The target is FliW, a flagellar assembly factor from Nocardioides. Its site is a largely hydrophobic patch of strands and short helical segments, bordered by loops that carry acidic residues on one side and an arginine on the other.

Target sequence: MSDLPVIEFVEPMLGFPQLHDFALVELDEAGVLCALRSLEEPQVRFLVTAPHAFFPGYEPEIDDSTVSELDITQVEEVLLLVVVNAGRSLAESSANLVAPVVLNTRTRRARQVILDDPSLTIAAPLVPA

Starting binder, an 89-residue helical miniprotein: MSFEEDIRKSAKLFSKQYSKEAFNLFLALLFMLYDAFANLDGPDPEYQKERFKEALKELEEFLKKQPNLSESIKEFVENIKKEFEKKIQ

Backbone model:
């Protein structure tokens, strides 16, 4: 078993207010597909993707309060991840573009943010129809 | 070797040989297998078994379309089938 980086959520994921520490499990070398696995409740995991691989036009703005809260000092420190809702099949799978996870790769601090953009959906198809 | 490590190894091999578009679809299929497998210990294991079988079928159909498919990728598919069968016994 390899040691995995520990991610500290400064604000918990929606619906899981008691969970603060996660392991980031990368499924590919580029970090396109990952899982966030809770260290407190190991059966809880979130499937996440770096959204540019499947949603190339997705460029959300990170507000100043989040930048400060996560101790972000350079843009290169920022990793965006979106939660993937795996359906019965790939065609029925989607990503939540409304509530990305913002991760500072230097400090390993993260939080989920809720974007105020009415054009975004919580269920963006992972593959085009 | 764990199921997750098998996934990572196959992703690395595939990325070296095929286009970015083929690789992203391969990853999405690996993602479906990973999720279904990880949830077999959860509240609805029969649903997760069906999800795994569907993702495996889609993966095999996708791989049939790939030119010059390596023996290492074929071996990966056989290994994950064995791991699935062992897990559901």
């Amino acid at each position: 078993m390899s040691d995995l980086p520990v991610i500290e959520f400064v604000e918990p994921m929606l619906g899981f207010p008691q969970l603060h520490d996660f392991a980031l499990v990368e499924l590919d070398e580029a970090g396109v597909l990952c899982a966030l696995r809770s260290l407190e409740e190991p059966q809880v995991r979130f499937l996440v993707t770096a959204p540019h691989a499947f949603f190339p036009g997705y460029e959300p703005e990170i507000d100043d309060s989040t930048v400060s809260e996560l101790d972000i000092t350079q843009v290169e420190e920022v990793l965006l991840l979106v939660v993937v809702n795996a359906g019965r099949s790939l065609a029925e799978s989607s990503a939540n573009l409304v509530a990305p996870v913002v991760l500072n790769t230097r400090t390993r601090r993260a939080r989920q943010v809720i974007l105020d953009d009415p054009s975004l959906t919580i269920a963006a198809p992972l593959v085009p129809a | 070797m764990s199921f997750e490590e098998d996934i990572r190894k196959s992703a690395k091999l595939f990325s070296k040989q095929y286009s970015k578009e083929a690789f992203n679809l391969f990853l999405a299929l690996l993602f479906m297998l990973y999720d279904a497998f990880a949830n077999l210990d959860g509240p609805d294991p029969e649903y997760q078994k069906e999800r795994f079988k569907e993702a495996l079928k889609e993966l095999e159909e996708f791989l049939k379309k790939q030119p010059n498919l390596s023996e290492s990728i074929k071996e990966f598919v056989e290994n994950i089938k064995k791991e699935f069968e062992k897990k559901i016994q």

Binder helix 2 lies across target L33, L47, F54 and V84, while helix 1 meets the target's E26 to E29 stretch and helix 3 its R88 loop. All structures here are models of the complex, and the binding outcomes are predicted from them rather than measured. Each mutant is made from, and compared with, the best binder so far, the parent sequence.

F23Y alters a helix 2 phenylalanine that only grazes target D28. It is predicted to improve binding greatly and becomes the parent sequence. The tyrosine hydrogen-bonds to D28, so its hydroxyl probably turns a marginal contact into a useful one. Binder I7, L30 and E54 also gain interactions with target L27, L33 and R88, respectively.

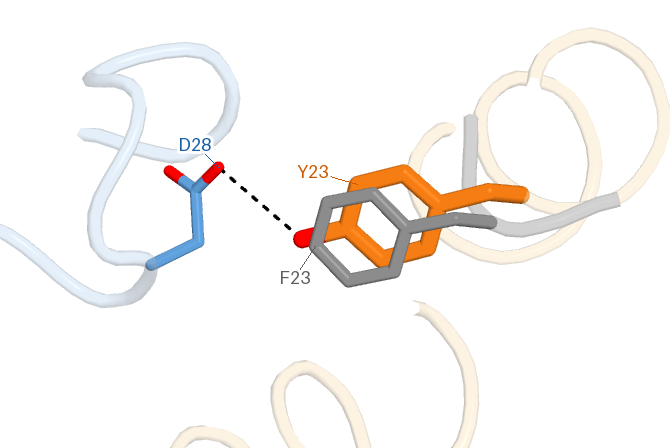
F23Y beside target D28, with the old side chain gray, the new one orange and the target blue. Throughout, dashed lines are the polar contacts of just the one model drawn; a bond that most other predictions lack is treated as absent in the text.

F31P replaces a helix 2 ring nestled among target V32, L33, L47, V48, T49 and V84. Predicted binding is severely impaired, and the model finds no reliable placement for the binder. Proline likely both empties this hydrophobic patch and disrupts the helix.

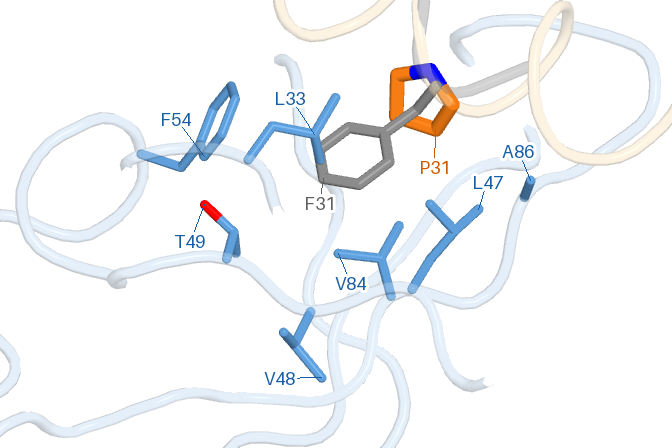
F31P among target L33, L47, V48, T49 and V84.

One turn along, Y34S shortens a side chain resting on target L27 and L47. The substitution is predicted to impair binding sharply. Serine scarcely reaches target L27, and binder E4 and I7 lose that leucine too, suggesting that the ring supports packing shared between two helices.

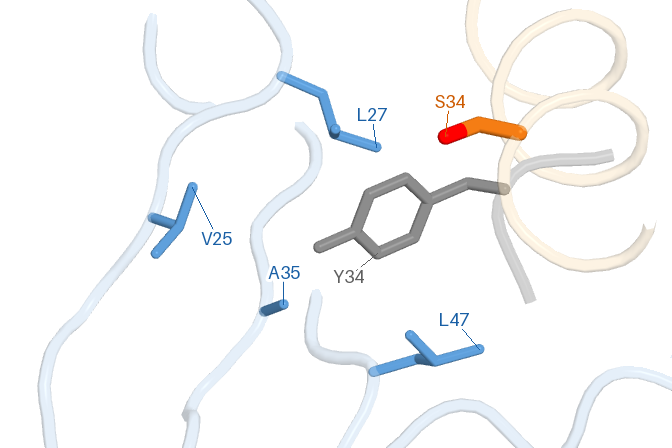
Y34S with target V25, L27, A35 and L47.

L30A/E50K changes a helix 2 leucine touching target L33 and a helix 3 glutamate paired with target R88. Together they are predicted to impair binding greatly, leaving no well-defined complex. Lost packing and a lysine facing an arginine are both plausible causes, but this mutant cannot separate them.

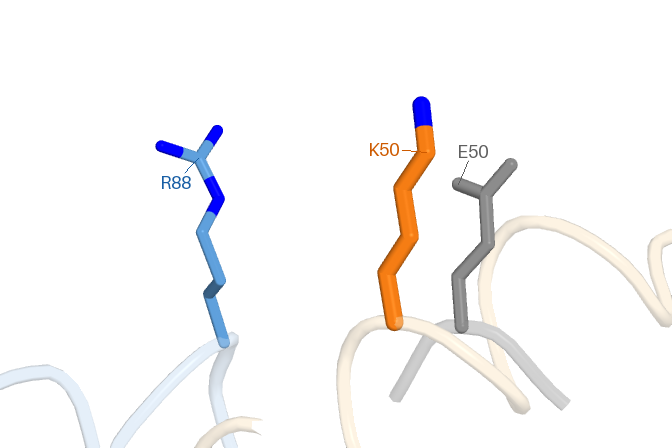
E50K opposite target R88.

M32Y puts a ring where helix 2 methionine lies against target S89 and L90. Modelled binding is strongly impaired. Tyrosine hydrogen-bonds to the backbone of target G87, R88 and S89, but binder L30 and F31 lose contacts. Accommodating the rigid ring may cost more central packing than the new bonds repay.

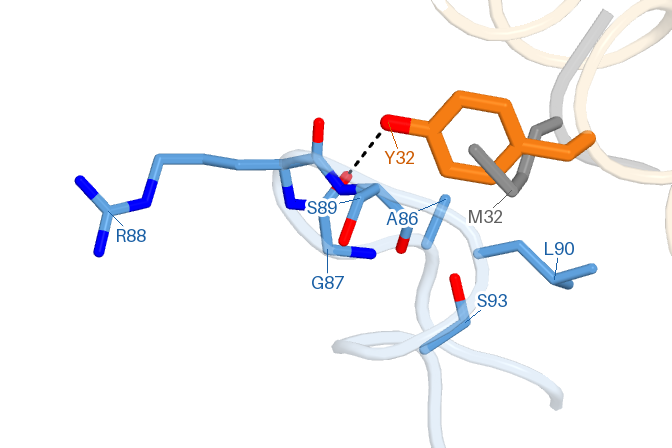
M32Y along target A86, G87, R88, S89 and L90.

A28F enlarges a helix 2 alanine that touches target F54. This is predicted to impair binding. The ring reaches target L33, V84 and L90, among others, but binder I7 and R8 come away from target L27, and binder L30 from target L33. The bulk probably shifts how the binder sits.

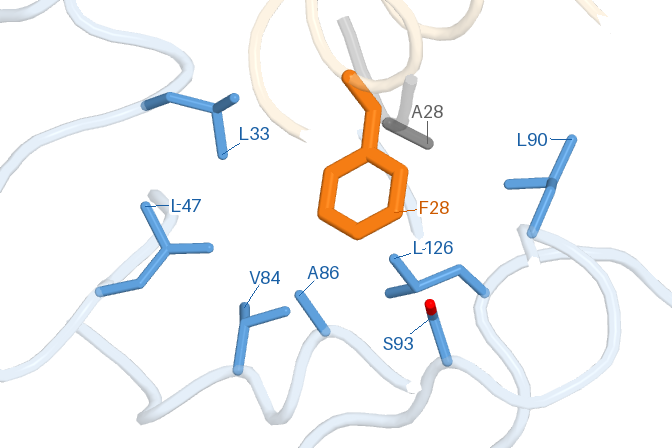
A28F amid target L33, V84, A86, L90 and L126.

A28V makes a smaller addition at the same contact with target F54. It too is predicted to impair binding. Valine keeps F54 and adds target L90 and L126, yet binder I7 and L30 again lose their partners. Even modest extra volume seems awkward here.

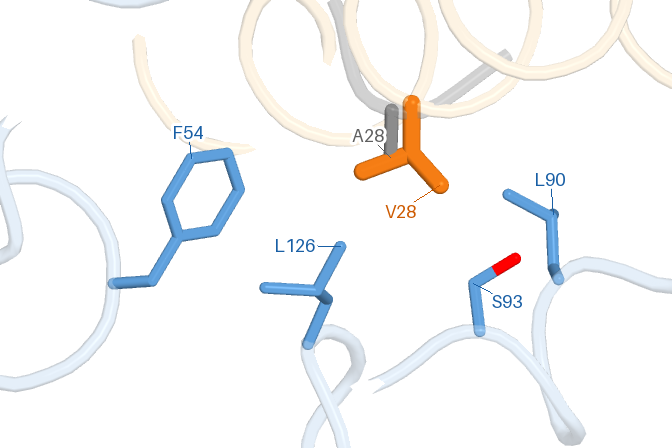
A28V near target F54, L90 and L126.

A28E brings a charge to that alanine's place beside target F54. The predicted impairment is large, and no dependable binding geometry emerges. A carboxylate would presumably have to shed water among hydrophobic side chains, adding a burial penalty to the crowding.

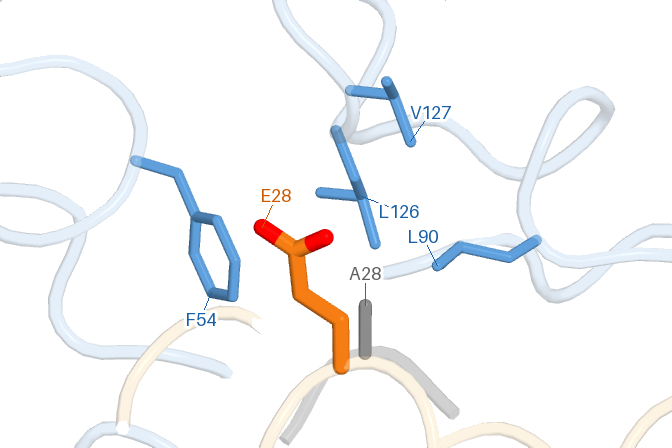
A28E with target F54, L90, L126 and V127.

On helix 3, E58K reverses the charge of a residue that contacts target S89 and L90 and hydrogen-bonds to the L90 backbone. It is predicted to impair binding markedly. Lysine makes no lasting contact, binder R51 loses its bond to target A86, and binder E54 its salt bridge to target R88. The glutamate may anchor helix 3 along this loop.

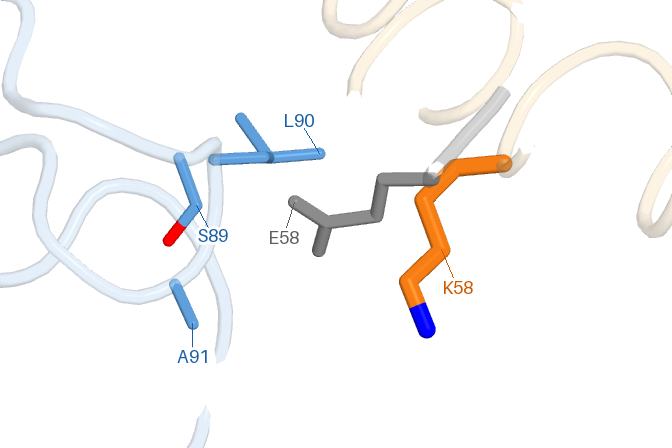
E58K beside target S89, L90 and A91.

S10A/N39K combines a helix 1 serine lacking stable target contacts with a helix 2 asparagine that hydrogen-bonds to target R45. The pair is predicted to improve binding and joins F23Y in the parent sequence. Neither new residue holds a target contact, so the interface does not explain the gain. Both favor helices more than their predecessors, which might help, but neither can be credited alone.

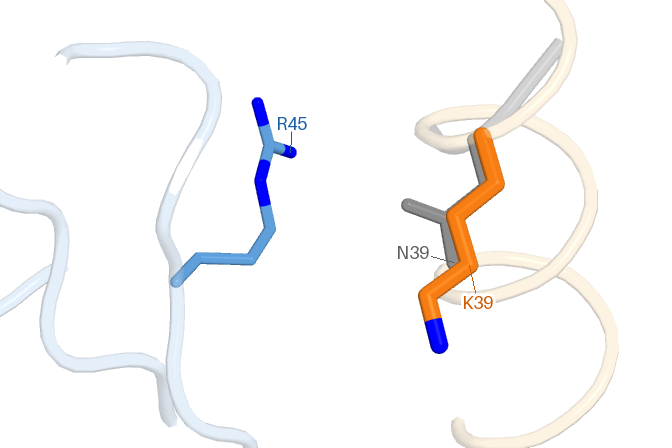
N39K near target R45.

R8W replaces a helix 1 arginine that bonds to the backbone of target E26 and leans on target L27. A large impairment of binding is predicted. Tryptophan spreads over target M1 and E26 through E29, but the hydrogen bond disappears and binder I7 leaves target L27. A hydrophobic ring probably suits this acidic edge less well than arginine does.

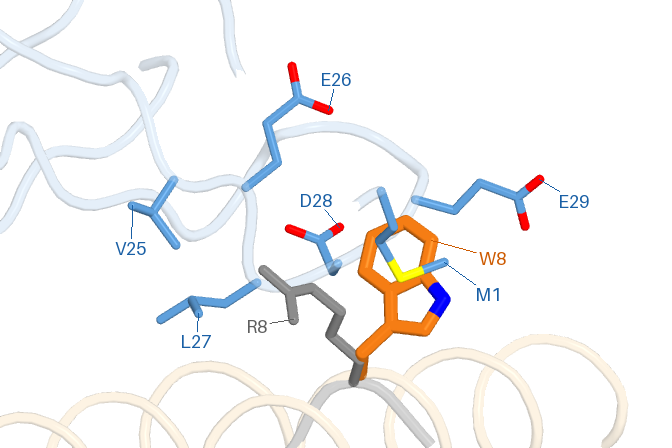
R8W against target M1, E26, L27, D28 and E29.

Nearby, E4Y changes another helix 1 residue touching target L27. The models predict heavily impaired binding. Tyrosine adds target M1, V25 and a bond to the E26 backbone, while binder L30 and F31 lose packing. Gains at the rim may again come at the center's expense.

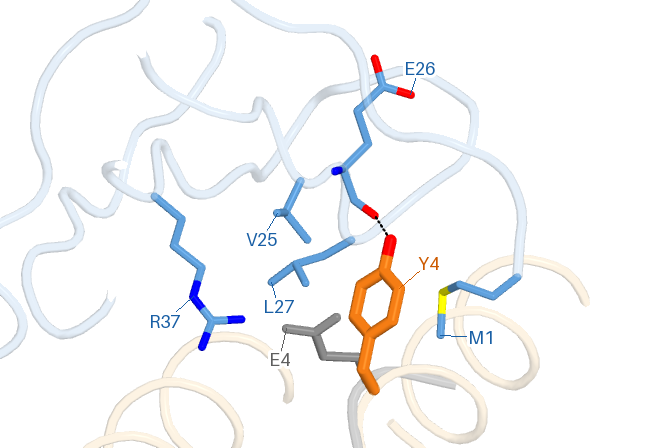
E4Y with target M1, V25, E26 and L27.

N24K exchanges a helix 2 asparagine that contacts target A53 and F54 and bonds to the A53 backbone. Predicted binding is essentially unchanged, and the parent sequence stays. Lysine retains only F54, so the hydrogen bond appears dispensable.

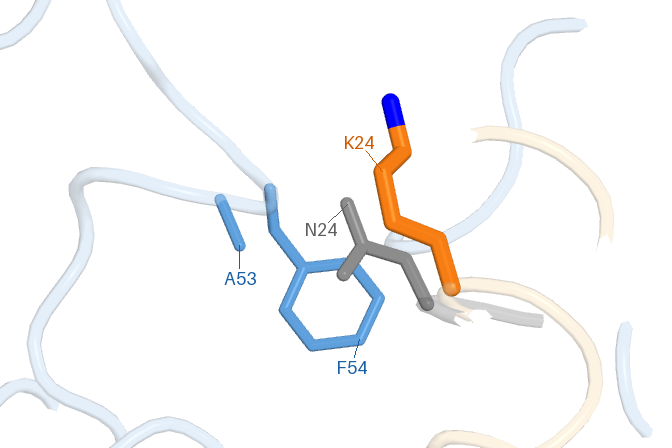
N24K beside target A53 and F54.

L27A trims the binder's own L27, on helix 2, which lies against target D28, V32 and L33. This is predicted to improve binding and is carried forward. Alanine only brushes V32 and L33, while binder Y23 now settles against target V32. Removing bulk may let the tyrosine fit this loop better.

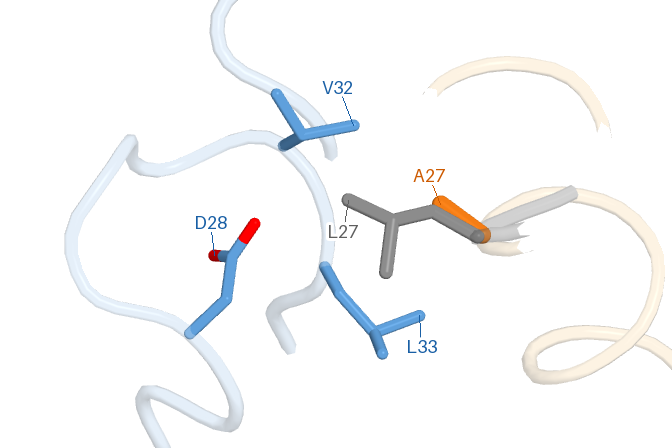
L27A facing target D28, V32 and L33.

K12R keeps the charge of a helix 1 lysine that forms a salt bridge with target E29. The prediction is about the same, so lysine is retained. Arginine hardly meets E29, suggesting that this peripheral ion pair contributes little.

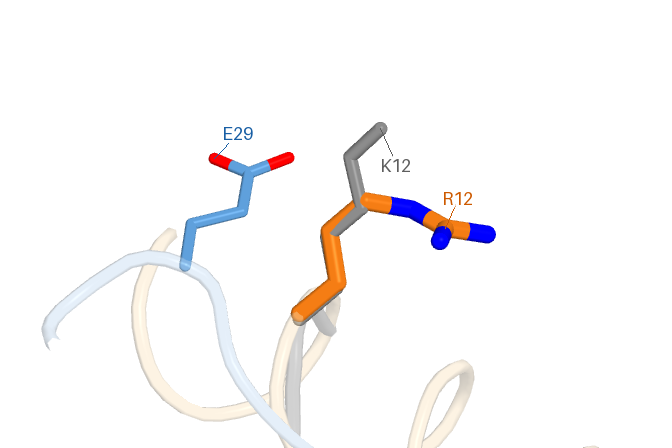
K12R opposite target E29.

F31M swaps the ring contacting target V32, L33, L47, T49 and V84 for a flexible hydrophobic chain. Binding is predicted to hold steady, and the substitution is not adopted. Methionine contacts target V32, L33, F54 and V84. Taken with the proline result, this suggests a need for helix-compatible hydrophobic bulk, aromatic or otherwise.

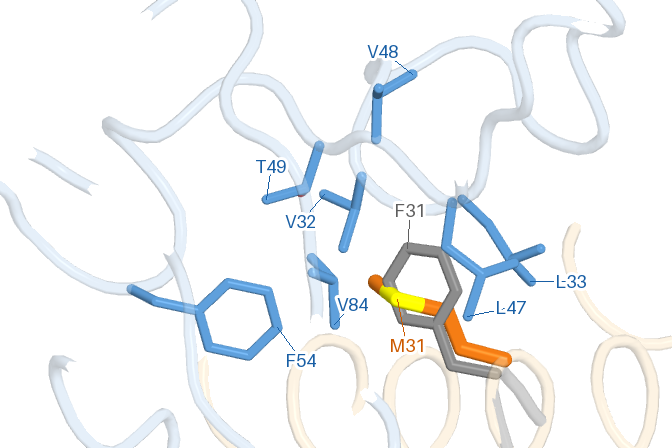
F31M among target V32, L33, L47, F54 and V84.

R8F/M32D replaces both the arginine at target E26 and L27 and the methionine at target S89 and L90. The combination is predicted to impair binding severely, with no convincing docked arrangement. Phenylalanine cannot make arginine's hydrogen bond, and aspartate puts charge beside a leucine; either or both could be responsible.

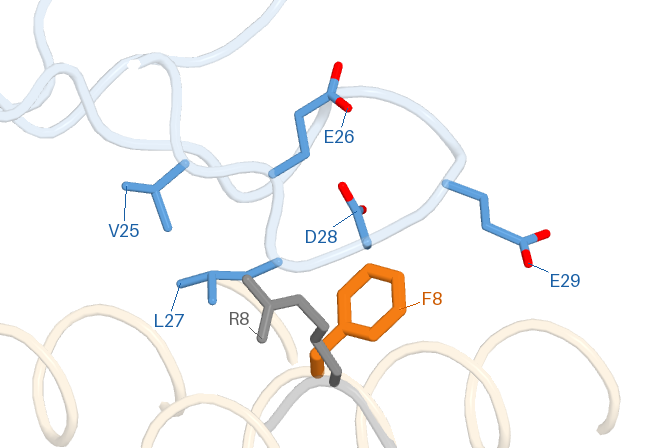
R8F, overlaid on the parent's pose, with target E26, L27, D28 and E29.

N24F places a ring at the asparagine's contact with target A53 and F54. Predicted binding is greatly impaired. Phenylalanine touches target V32 and A53 but leaves F54, and binder A38, E54 and E58 lose interactions with target R45, R88 and S89. Since lysine gave up the backbone hydrogen bond harmlessly, displacement by the rigid ring is the likelier cause.

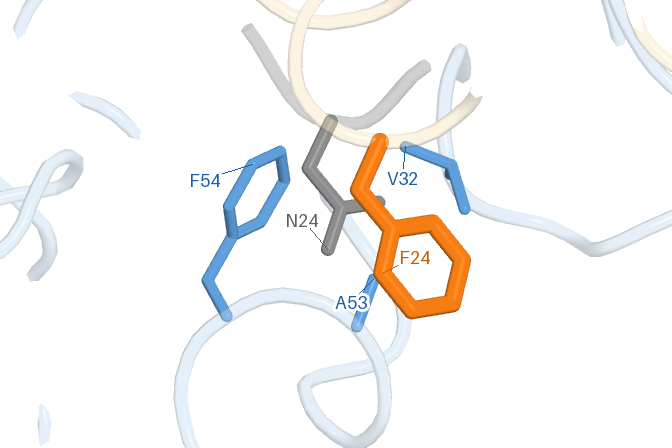
N24F near target V32, A53 and F54.

The best design is F23Y/S10A/N39K/L27A, which has a confidently modelled interface and is predicted to improve binding greatly over the start.

Final sequence: MSFEEDIRKAAKLFSKQYSKEAYNLFAALLFMLYDAFAKLDGPDPEYQKERFKEALKELEEFLKKQPNLSESIKEFVENIKKEFEKKIQ

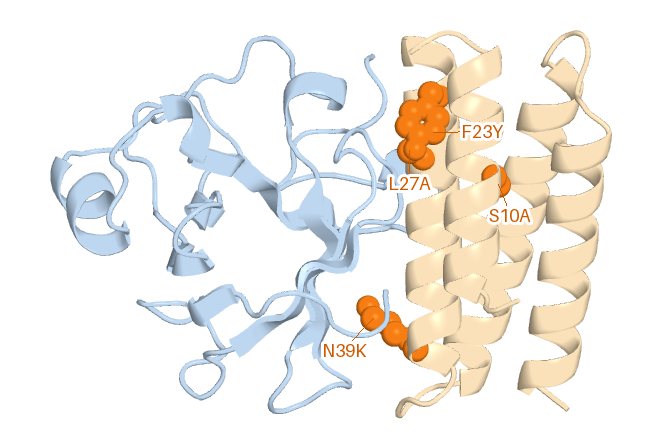
The final complex, with the target pale blue, the binder pale orange and side chains that differ from the start as orange spheres.

The predictions favor a binder whose helix 2 fits closely over the hydrophobic patch: phenylalanine or methionine at 31, a large side chain such as tyrosine at 34, methionine at 32, and small alanines at 27 and 28. At the patch's edge, binder Y23 supplies a hydrogen bond to target D28, and position 24 accepts asparagine or lysine. Binder A10 and K39 are favored as a pair, without steady contacts of their own.

On the flanks, the models prefer polar side chains that engage the target's backbone, binder R8 at target E26 and binder E58 at target L90, with helix 3 glutamates facing target R88. They disfavor proline at binder position 31, bulk or charge at 28, charge reversal at 58, and the aromatic replacements tried at 4, 8, 24 and 32. A larger side chain often touches more of this target while costing contacts elsewhere, so predicted binding is best served by preserving the fit of all three helices.